# Substitutions in a nanobody designed against a DUF2188 protein

The target is a DUF2188 domain-containing protein from Saccharopolyspora.

Target sequence: MFEPVARWFAGVSDWHPLALYEIVLERNGPKWQVTYLMHGEQHARIGFESEADARRDVEYLMSRGPAGEQWHEAYPDR

Starting nanobody, numbered sequentially rather than by an antibody scheme: QVQLVESGGGSVQAGGSLRLSCAASGSLGIIREMGWYRQAPGKQRELVAAIPLPGFKDYADFVKGRFTISRDNAKNTVYLQMNSLKPEDTAVYYCKAELYGADRPADVYDYWGQGTQVTVSS

Folding the sequences together gives this model.
């Protein structure tokens, strides 16, 4: 079962309860996956054989934009 | 075994509009990014607009407000709507696609179209 390891958001505003963009990094044993979402809908899910490869893809795509927005790591539930 | 087929180029008077299309076909996996670049005579190839994952649109400063990129995932096609064209927009426009490797997604491969000429006369 894949479990979340890290989560990022971009495009959050004071007036919108959901981020425009979200990235979820998950692990299941030796397997890793990244889910890319726009407006809460899954746009792609990519499997990787290591955490390093998965995080490299996340960092690249966060560097691509969106312009004028910063990516924020998810806050703890408590 | 990936092909990018561009269409929609041509000649137009300044102030006019054109719509470019680029369809990807072949042994497609998941496309990490699709976009448009251009190259005018004597200049380096430059980014015009792109749609990387997770789906946001990225525009060069020189086209903001005039060009719109969109993507039809069902057709693996990207479009560039070009409005308020200027003679400075004259260039060969190239489609680019980045694809994750089918066996090893950490390997990303770039594909380019042959280019389509856009000519804007004054």
């Amino acid at each position: 079962m894949f479990e979340p390891v890290a989560r990022w958001f971009a495009g959050v505003s004071d007036w919108h309860p959901l981020a425009l963009y979200e990235i979820v990094l998950e692990r299941n044993g030796p397997k890793w996956q990244v889910t890319y979402l726009m407006h809460g809908e899954q746009h792609a899910r990519i499997g990787f054989e290591s955490e390093a490869d998965a995080r490299r893809d996340v960092e690249y795509l966060m560097s691509r934009g969106p312009a004028g927005e910063q990516w924020h790591e998810a806050y703890p539930d408590r | 075994q990936v092909q990018l087929v561009e269409s929609g180029g041509g000649s137009v008077q300044a102030g006019g509009s054109l719509r470019l299309s680029c369809a990807a076909s072949g042994s497609l996996g998941i496309i990490r990014e699709m976009g448009w670049y251009r190259q005018a005579p004597g200049k380096q190839r430059e980014l015009v607009a792109a749609i990387p994952l997770p789906g946001f649109k990225d525009y060069a400063d020189f086209v903001k407000g005039r060009f719109t990129i969109s993507r039809d995932n069902a057709k693996n096609t990207v479009y560039l709507q070009m409005n308020s064209l200027k003679p400075e927009d004259t260039a060969v426009y190239y489609c680019k696609a980045e694809l994750y490797g089918a066996d090893r997604p950490a390997d990303v491969y770039d594909y380019w179209g042959q280019g389509t000429q856009v000519t804007v006369s004054s």

All structures and binding outcomes here are computed predictions, not laboratory measurements.

1. What happens when the nanobody takes Arg32→Thr, Phe56→Tyr and Tyr100→Gly together? Predicted binding is far weaker than for the starting sequence, which remains the parent sequence, meaning the best so far. In the parent, binder Arg32 forms a salt bridge with target Asp57, and binder Tyr100 hydrogen-bonds to the same residue. Removing these partners is a plausible cause, but the new complex cannot be modelled reliably, and no substitution is tested separately.

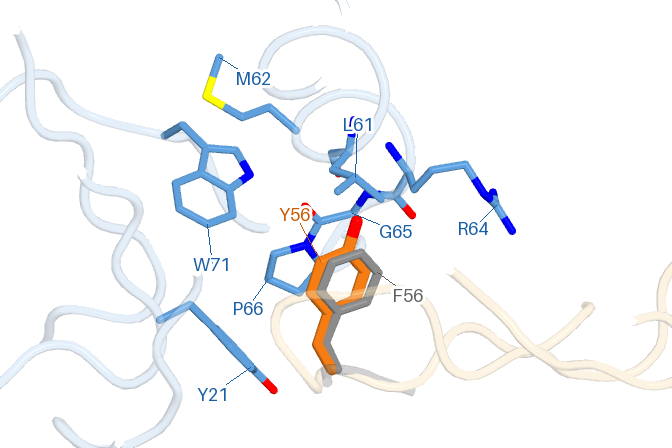
Phe56→Tyr overlaid on the parent's pose near target Tyr21, Arg64 and Pro66, with the old side chain gray, the new one orange and target residues blue. Dashes in these pictures mark polar contacts in a single prediction; some don't hold up in repeat predictions, and the text doesn't count them.

2. How do Leu53→Trp, Tyr100→Arg and Pro105→Asp fare? The design is far inferior by the score and is dropped. The original residues cover nonpolar surface: binder Leu53 meets target Tyr36, Ala44 and Leu61, while binder Tyr100 and Pro105 share target Ile46. Added bulk and charge may suit these patches poorly, though no dependable structure emerges to show it.

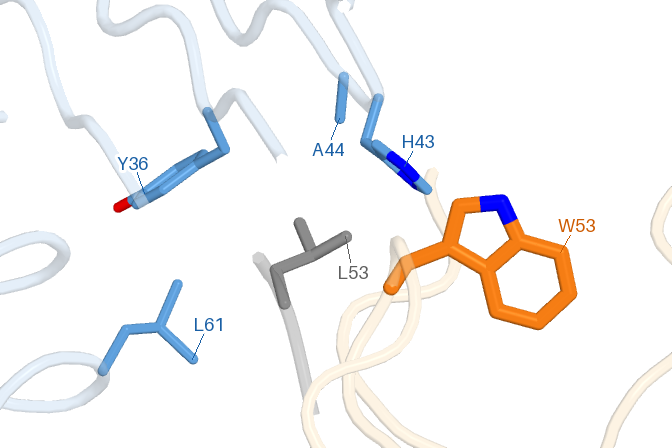
Leu53→Trp overlaid on the parent's pose, beside target Tyr36, His43, Ala44 and Leu61.

3. Does Lys57→Thr, in the binder's CDR2 loop, make a difference? It is expected to hurt, so the parent sequence stands. Neither side chain holds a steady contact with the target. Elsewhere, binder Arg32, Pro54 and Phe56 lose their packing against target Leu61, Tyr36 and Arg64, respectively, which suggests an indirect effect on how the loops sit.

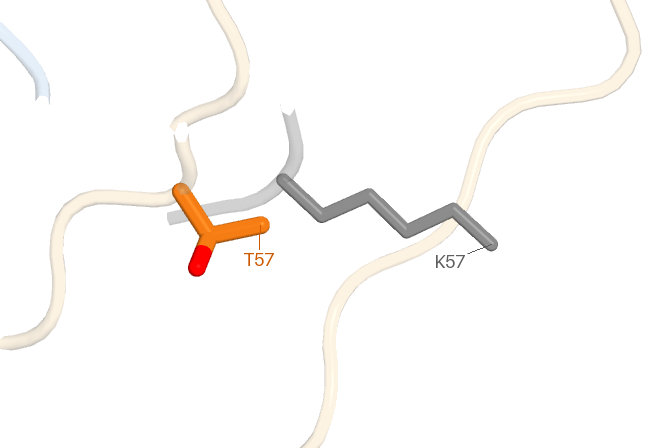
Lys57→Thr, with no target residue near enough to draw.

4. What about Leu53→Val on its own? Predicted binding is weaker, and the design is set aside. Valine keeps the contact with target Ala44 but loses Tyr36 and Leu61. It is a carbon shorter than leucine and, in this version of CDR2, probably lacks the reach to span the patch.

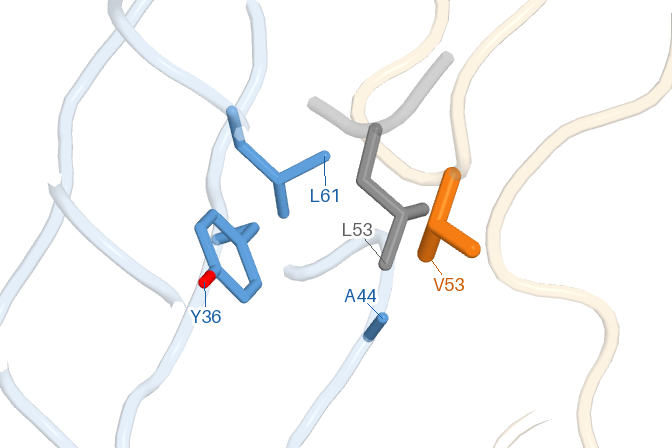
Leu53→Val beside target Tyr36, Ala44 and Leu61.

5. What comes of combining Leu28→Ile, Leu53→Ile and Lys57→Thr? The design is about level by the score, and the parent sequence stays. Binder Ile53 reaches target Tyr36, Ala44 and Leu61 just as leucine does, while binder positions 28 and 57 have no lasting contacts before or after. The contacts do not explain why the earlier cost of Thr57 is absent.

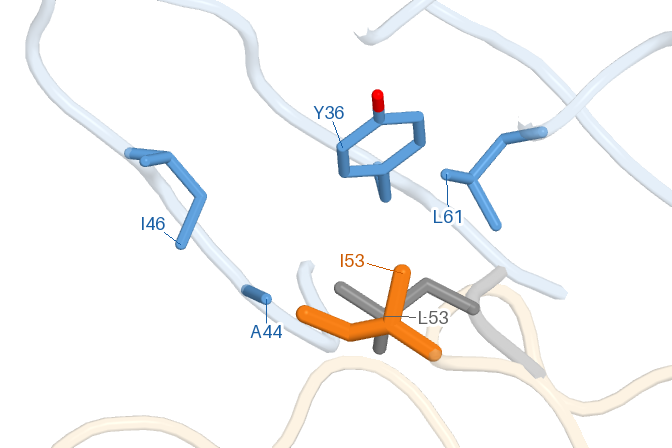
Leu53→Ile among target Tyr36, Ala44, Ile46 and Leu61.

6. How does CDR2 respond to Pro52→Met? Predicted binding is stronger, and this design becomes the parent sequence. Proline rests against target Arg64, and the longer, flexible methionine reaches target Leu61 as well. Binder Phe56 also trades target Arg64 for Leu61, and binder Pro54 picks up target Leu37. Better burial of hydrophobic surface seems to outweigh a lost hydrogen bond between binder Glu98 and target Tyr60.

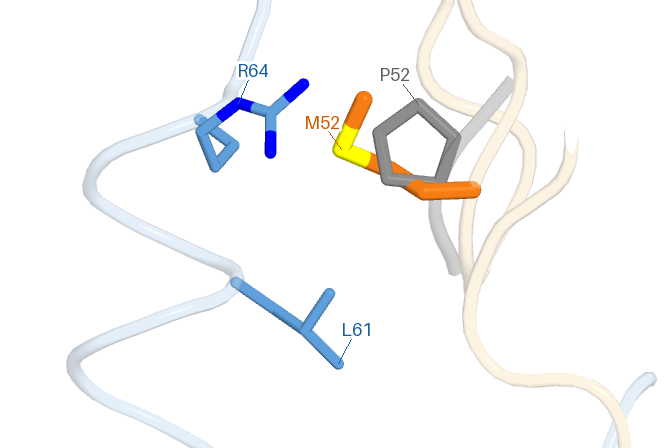
Pro52→Met next to target Leu61 and Arg64.

7. With Met52 in place, what do Ile30→Met, Pro54→Ser and Arg104→Asp do? They are expected to hurt badly and are not kept. In the parent, binder Ile30 touches target Ile46, binder Pro54 lies against target Tyr21, Tyr36 and Leu37, and binder Arg104 forms salt bridges with target Glu49 and Asp53. Those acids would likely repel an aspartate, but the new placement is too uncertain to check, and the other substitutions may contribute.

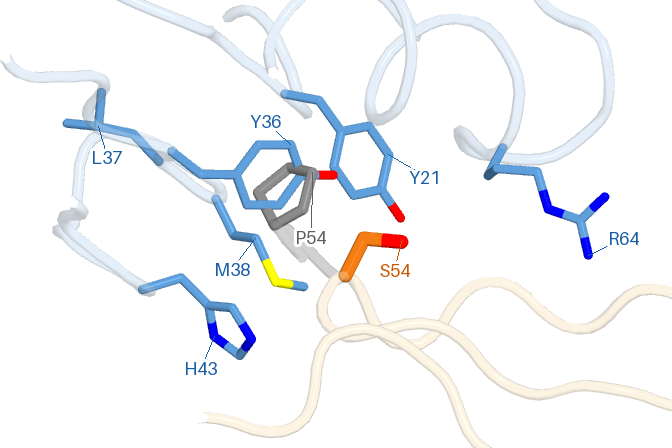
Pro54→Ser near target Tyr21, Tyr36, Leu37 and His43.

8. What if three neighbors change at once, with Pro54→Leu, Gly55→Val and Phe56→Leu? Predicted binding is essentially unchanged, as is the parent sequence. Binder Leu54 gives up proline's contacts, while Val55 settles against target Met38 and His43. Binder Leu56 loses target Trp71 but keeps Tyr21, Leu61, Gly65 and Pro66, and binder Leu53 swaps target Ala44 for Leu61. Gains and losses in packing appear to cancel.

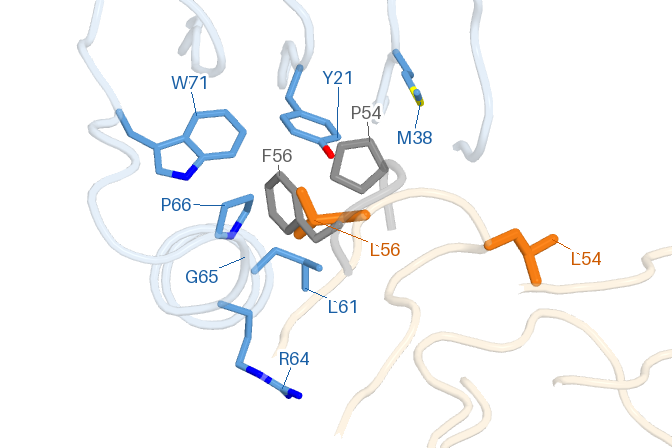
Phe56→Leu and Pro54→Leu with target Tyr21, Met38, Leu61, Pro66 and Trp71.

9. How does the CDR3 loop take Glu98→Pro, Asp103→Glu and Arg104→Tyr? By the score, the result is far inferior to the parent sequence, which stays. Binder Glu98 and Asp103 have little direct contact to lose, whereas tyrosine cannot replace the salt bridges from binder Arg104 to target Glu49 and Asp53. Proline could also distort the base of the loop. With no trustworthy model of the complex, both explanations are conjecture.

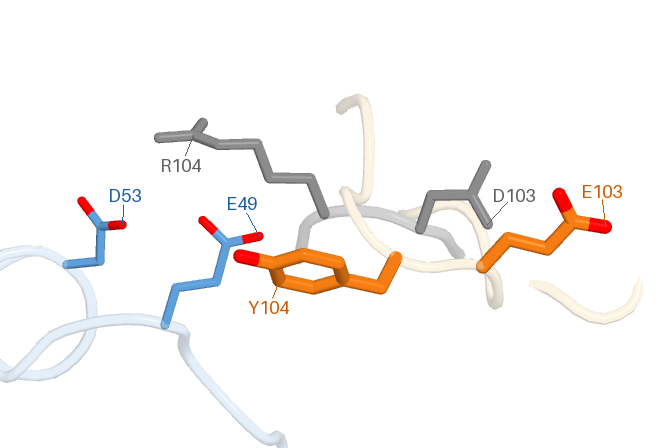
Arg104→Tyr and Asp103→Glu overlaid on the parent's pose, near target Glu49 and Asp53.

10. Where do Pro54→Leu, Asp58→Tyr and Arg104→Ile lead? Predicted binding is weaker, so none is carried forward. Binder Leu54 still lies against target Tyr21 and Tyr36, but the backbone hydrogen bond to target His43 goes. Binder Tyr58 touches target Arg64 without aspartate's salt bridge. Binder Ile104 makes no steady contact, and its neighbors Pro105 and Ala106 release target Ile46 and Asp53. Lost charge pairing is a likely part of the cost.

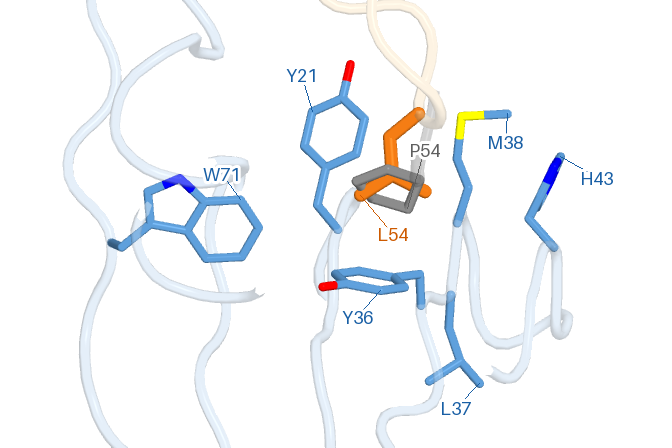
Pro54→Leu beside target Tyr21, Tyr36, Leu37 and His43.

11. What is the effect of Ala106→Arg in CDR3? It is expected to hurt, and alanine stays. Alanine sits against target Asp53, whereas arginine lies on target Phe48 and forms a salt bridge with Glu49. Meanwhile, binder Arg104 loses its bridge to target Asp53, and binder Pro105 comes off target Ile46 and Phe48. The long side chain apparently makes its contacts at its neighbors' expense.

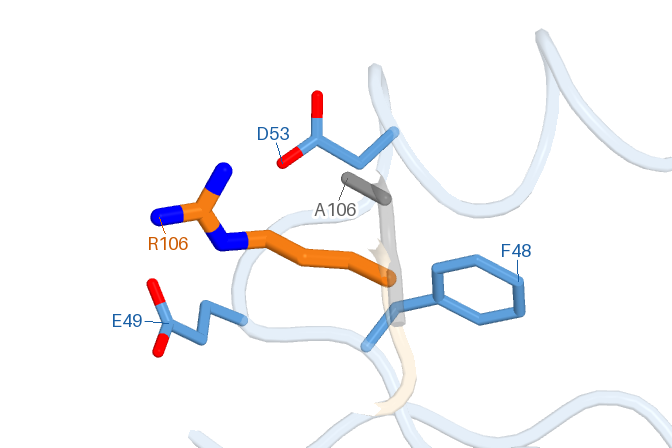
Ala106→Arg with target Phe48, Glu49 and Asp53.

12. Do Ile30→Phe, Ala50→Leu and Gly55→Leu shift the prediction? Predicted binding becomes much weaker, and the design is discarded. Binder Phe30 keeps the contact with target Ile46, binder Leu50 only grazes target Arg64, and binder Leu55 gains packing on target Met38 and His43. However, binder Met52 and Phe56 leave target Leu61, and binder Asp58 loses its salt bridge to target Arg64. The combined bulk may push CDR2 out of position.

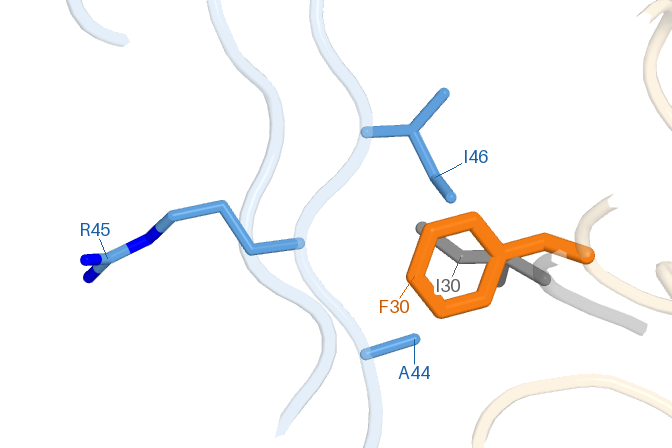
Ile30→Phe alongside target Ala44, Arg45 and Ile46.

13. What does Phe56→Leu do by itself? It is far inferior by the score, so phenylalanine remains. Leucine retains target Tyr21, Gly65 and Pro66 but loses Leu61 and Trp71. Binder Arg32 also slips off target Leu61, and binder Arg104 loses its bridge to target Glu49. In design 8, the same leucine still reaches target Leu61, suggesting that the smaller side chain can stand in for the ring only with help from its neighbors.

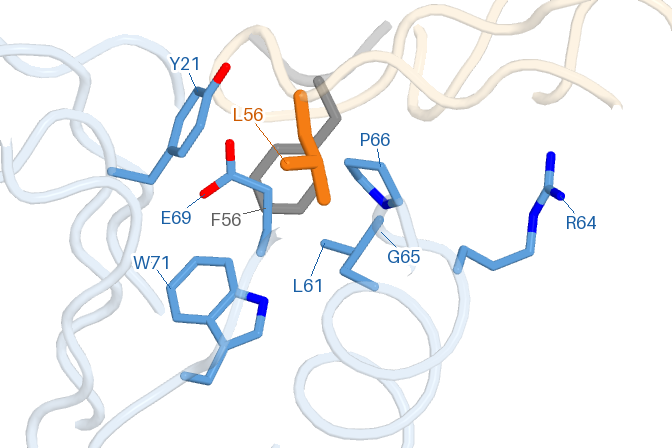
Phe56→Leu among target Tyr21, Leu61, Gly65, Pro66 and Trp71.

14. How do Arg32→Glu, Glu33→Val and Met52→Trp compare with the parent sequence? They are expected to hurt severely and are left behind. The parent's CDR1 loop complements a target helix, pairing binder Arg32 with target Asp57 and binder Glu33 with target Arg64. This design reverses one charge, erases the other and replaces methionine with a bulky ring. Any of these could be responsible, and no convincing binding arrangement is found.

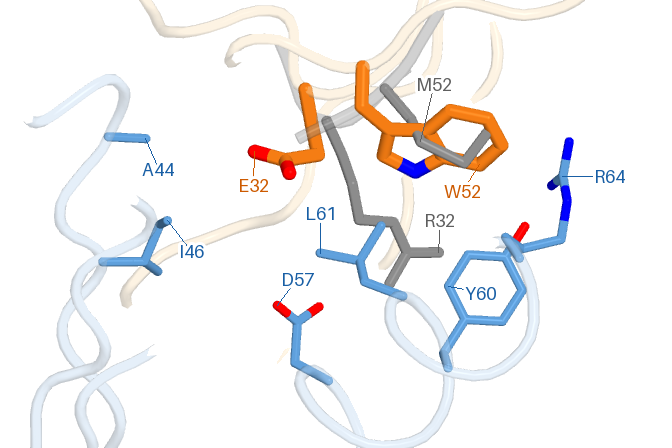
Arg32→Glu and Met52→Trp overlaid on the parent's pose, by target Asp57, Tyr60, Leu61 and Arg64.

15. What follows from Ile30→Glu, Phe56→Val and Tyr100→Leu? Much weaker binding is predicted, and the parent sequence holds. The modelled complex is unreliable, so only the old contacts offer clues. Glutamate would bring a charge to hydrophobic target Ile46, valine would offer less surface to target Tyr21 and Leu61, and leucine lacks tyrosine's hydroxyl for hydrogen bonding to target Asp57.

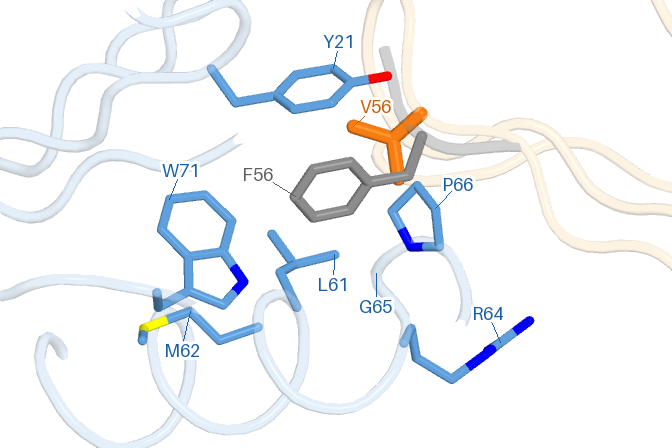
Phe56→Val overlaid on the parent's pose, near target Tyr21, Leu61, Pro66 and Trp71.

16. What about Arg32→Tyr, Asp58→Ala and Pro105→Leu? The score marks this design as far inferior, and it is not adopted. It removes the binder charges that pair with target Asp57 and Arg64, along with the rigid proline that rests on target Ile46 and Phe48. The missing salt bridges are reasonable suspects, although the nanobody cannot be placed with enough certainty to tell.

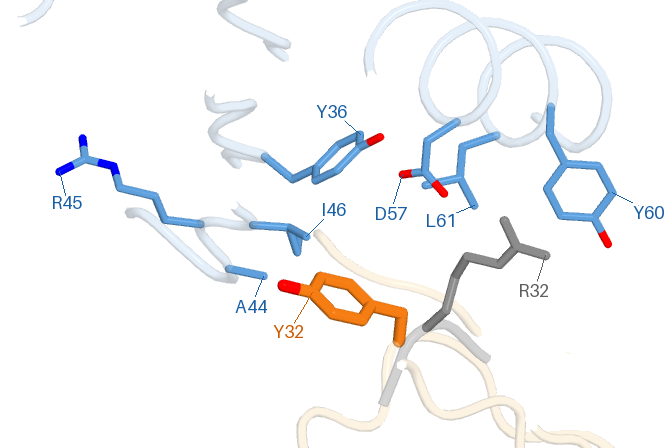
Arg32→Tyr overlaid on the parent's pose, with target Ile46, Asp57, Tyr60 and Leu61.

17. How do Leu53→Val, Pro54→Ala and Lys57→Thr behave together? The design is superior by the score and becomes the parent sequence. Binder Val53 keeps target Tyr36 and exchanges Ala44 for Leu61. Binder Ala54 also meets target Tyr36 and Leu61, giving up proline's contacts with target Tyr21, Leu37 and His43. Binder Phe56 regains target Arg64 and loses Trp71, while binder Thr57 has no steady partner. Val53 and Thr57 are each expected to hurt in the starting sequence, so context matters. Perhaps replacing the prolines at binder positions 52 and 54 lets the loop settle where valine can reach target Leu61, but no design isolates the role of Ala54.

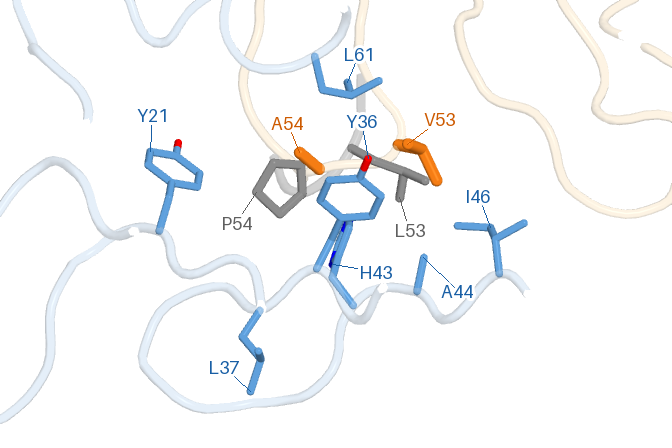
Pro54→Ala and Leu53→Val beside target Tyr21, Tyr36, Ala44 and Leu61.

Design 17 is the best overall. It carries Pro52→Met, Leu53→Val, Pro54→Ala and Lys57→Thr, its interface is modelled with confidence, and its predicted binding is far stronger than that of the starting nanobody.

Final sequence: QVQLVESGGGSVQAGGSLRLSCAASGSLGIIREMGWYRQAPGKQRELVAAIMVAGFTDYADFVKGRFTISRDNAKNTVYLQMNSLKPEDTAVYYCKAELYGADRPADVYDYWGQGTQVTVSS

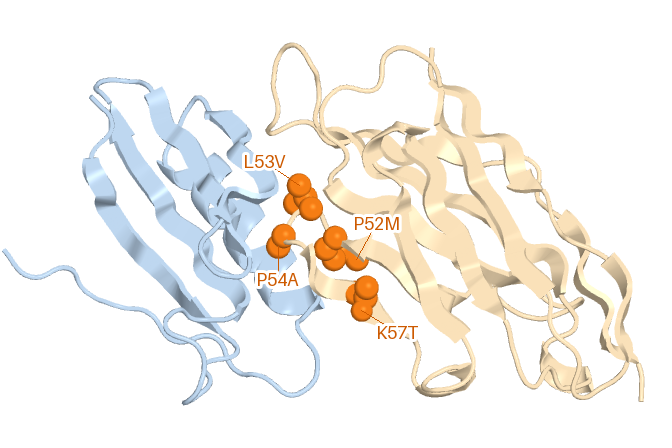
The whole final complex, with the target pale blue, the binder pale orange and the side chains that differ from the start shown as orange spheres.

Against this target, the predictions favor a hydrophobic CDR2 gathered around target Leu61. That means a long, flexible methionine at binder position 52 and a phenylalanine at 56, which also covers target Tyr21, Gly65 and Pro66. Binder positions 53 and 54 suit aliphatic side chains against target Tyr36, and are best chosen together with the rest of the loop.

Around this patch, the predictions favor keeping complementary charges: binder Arg32 for target Asp57, binder Glu33 and Asp58 for target Arg64, and binder Arg104 for target Glu49 and Asp53. Binder Ile30, Tyr100 and Pro105 supply nonpolar cover for target Ile46, with the tyrosine also hydrogen-bonding to target Asp57. These positions change only in combinations, so their individual importance is less certain.

The predictions argue against removing or reversing those charges, shrinking binder Phe56 on its own, or replacing the small binder Ala106 with arginine. Extra bulk deserves particular care, because a side chain can gain contacts of its own while its neighbors lose theirs.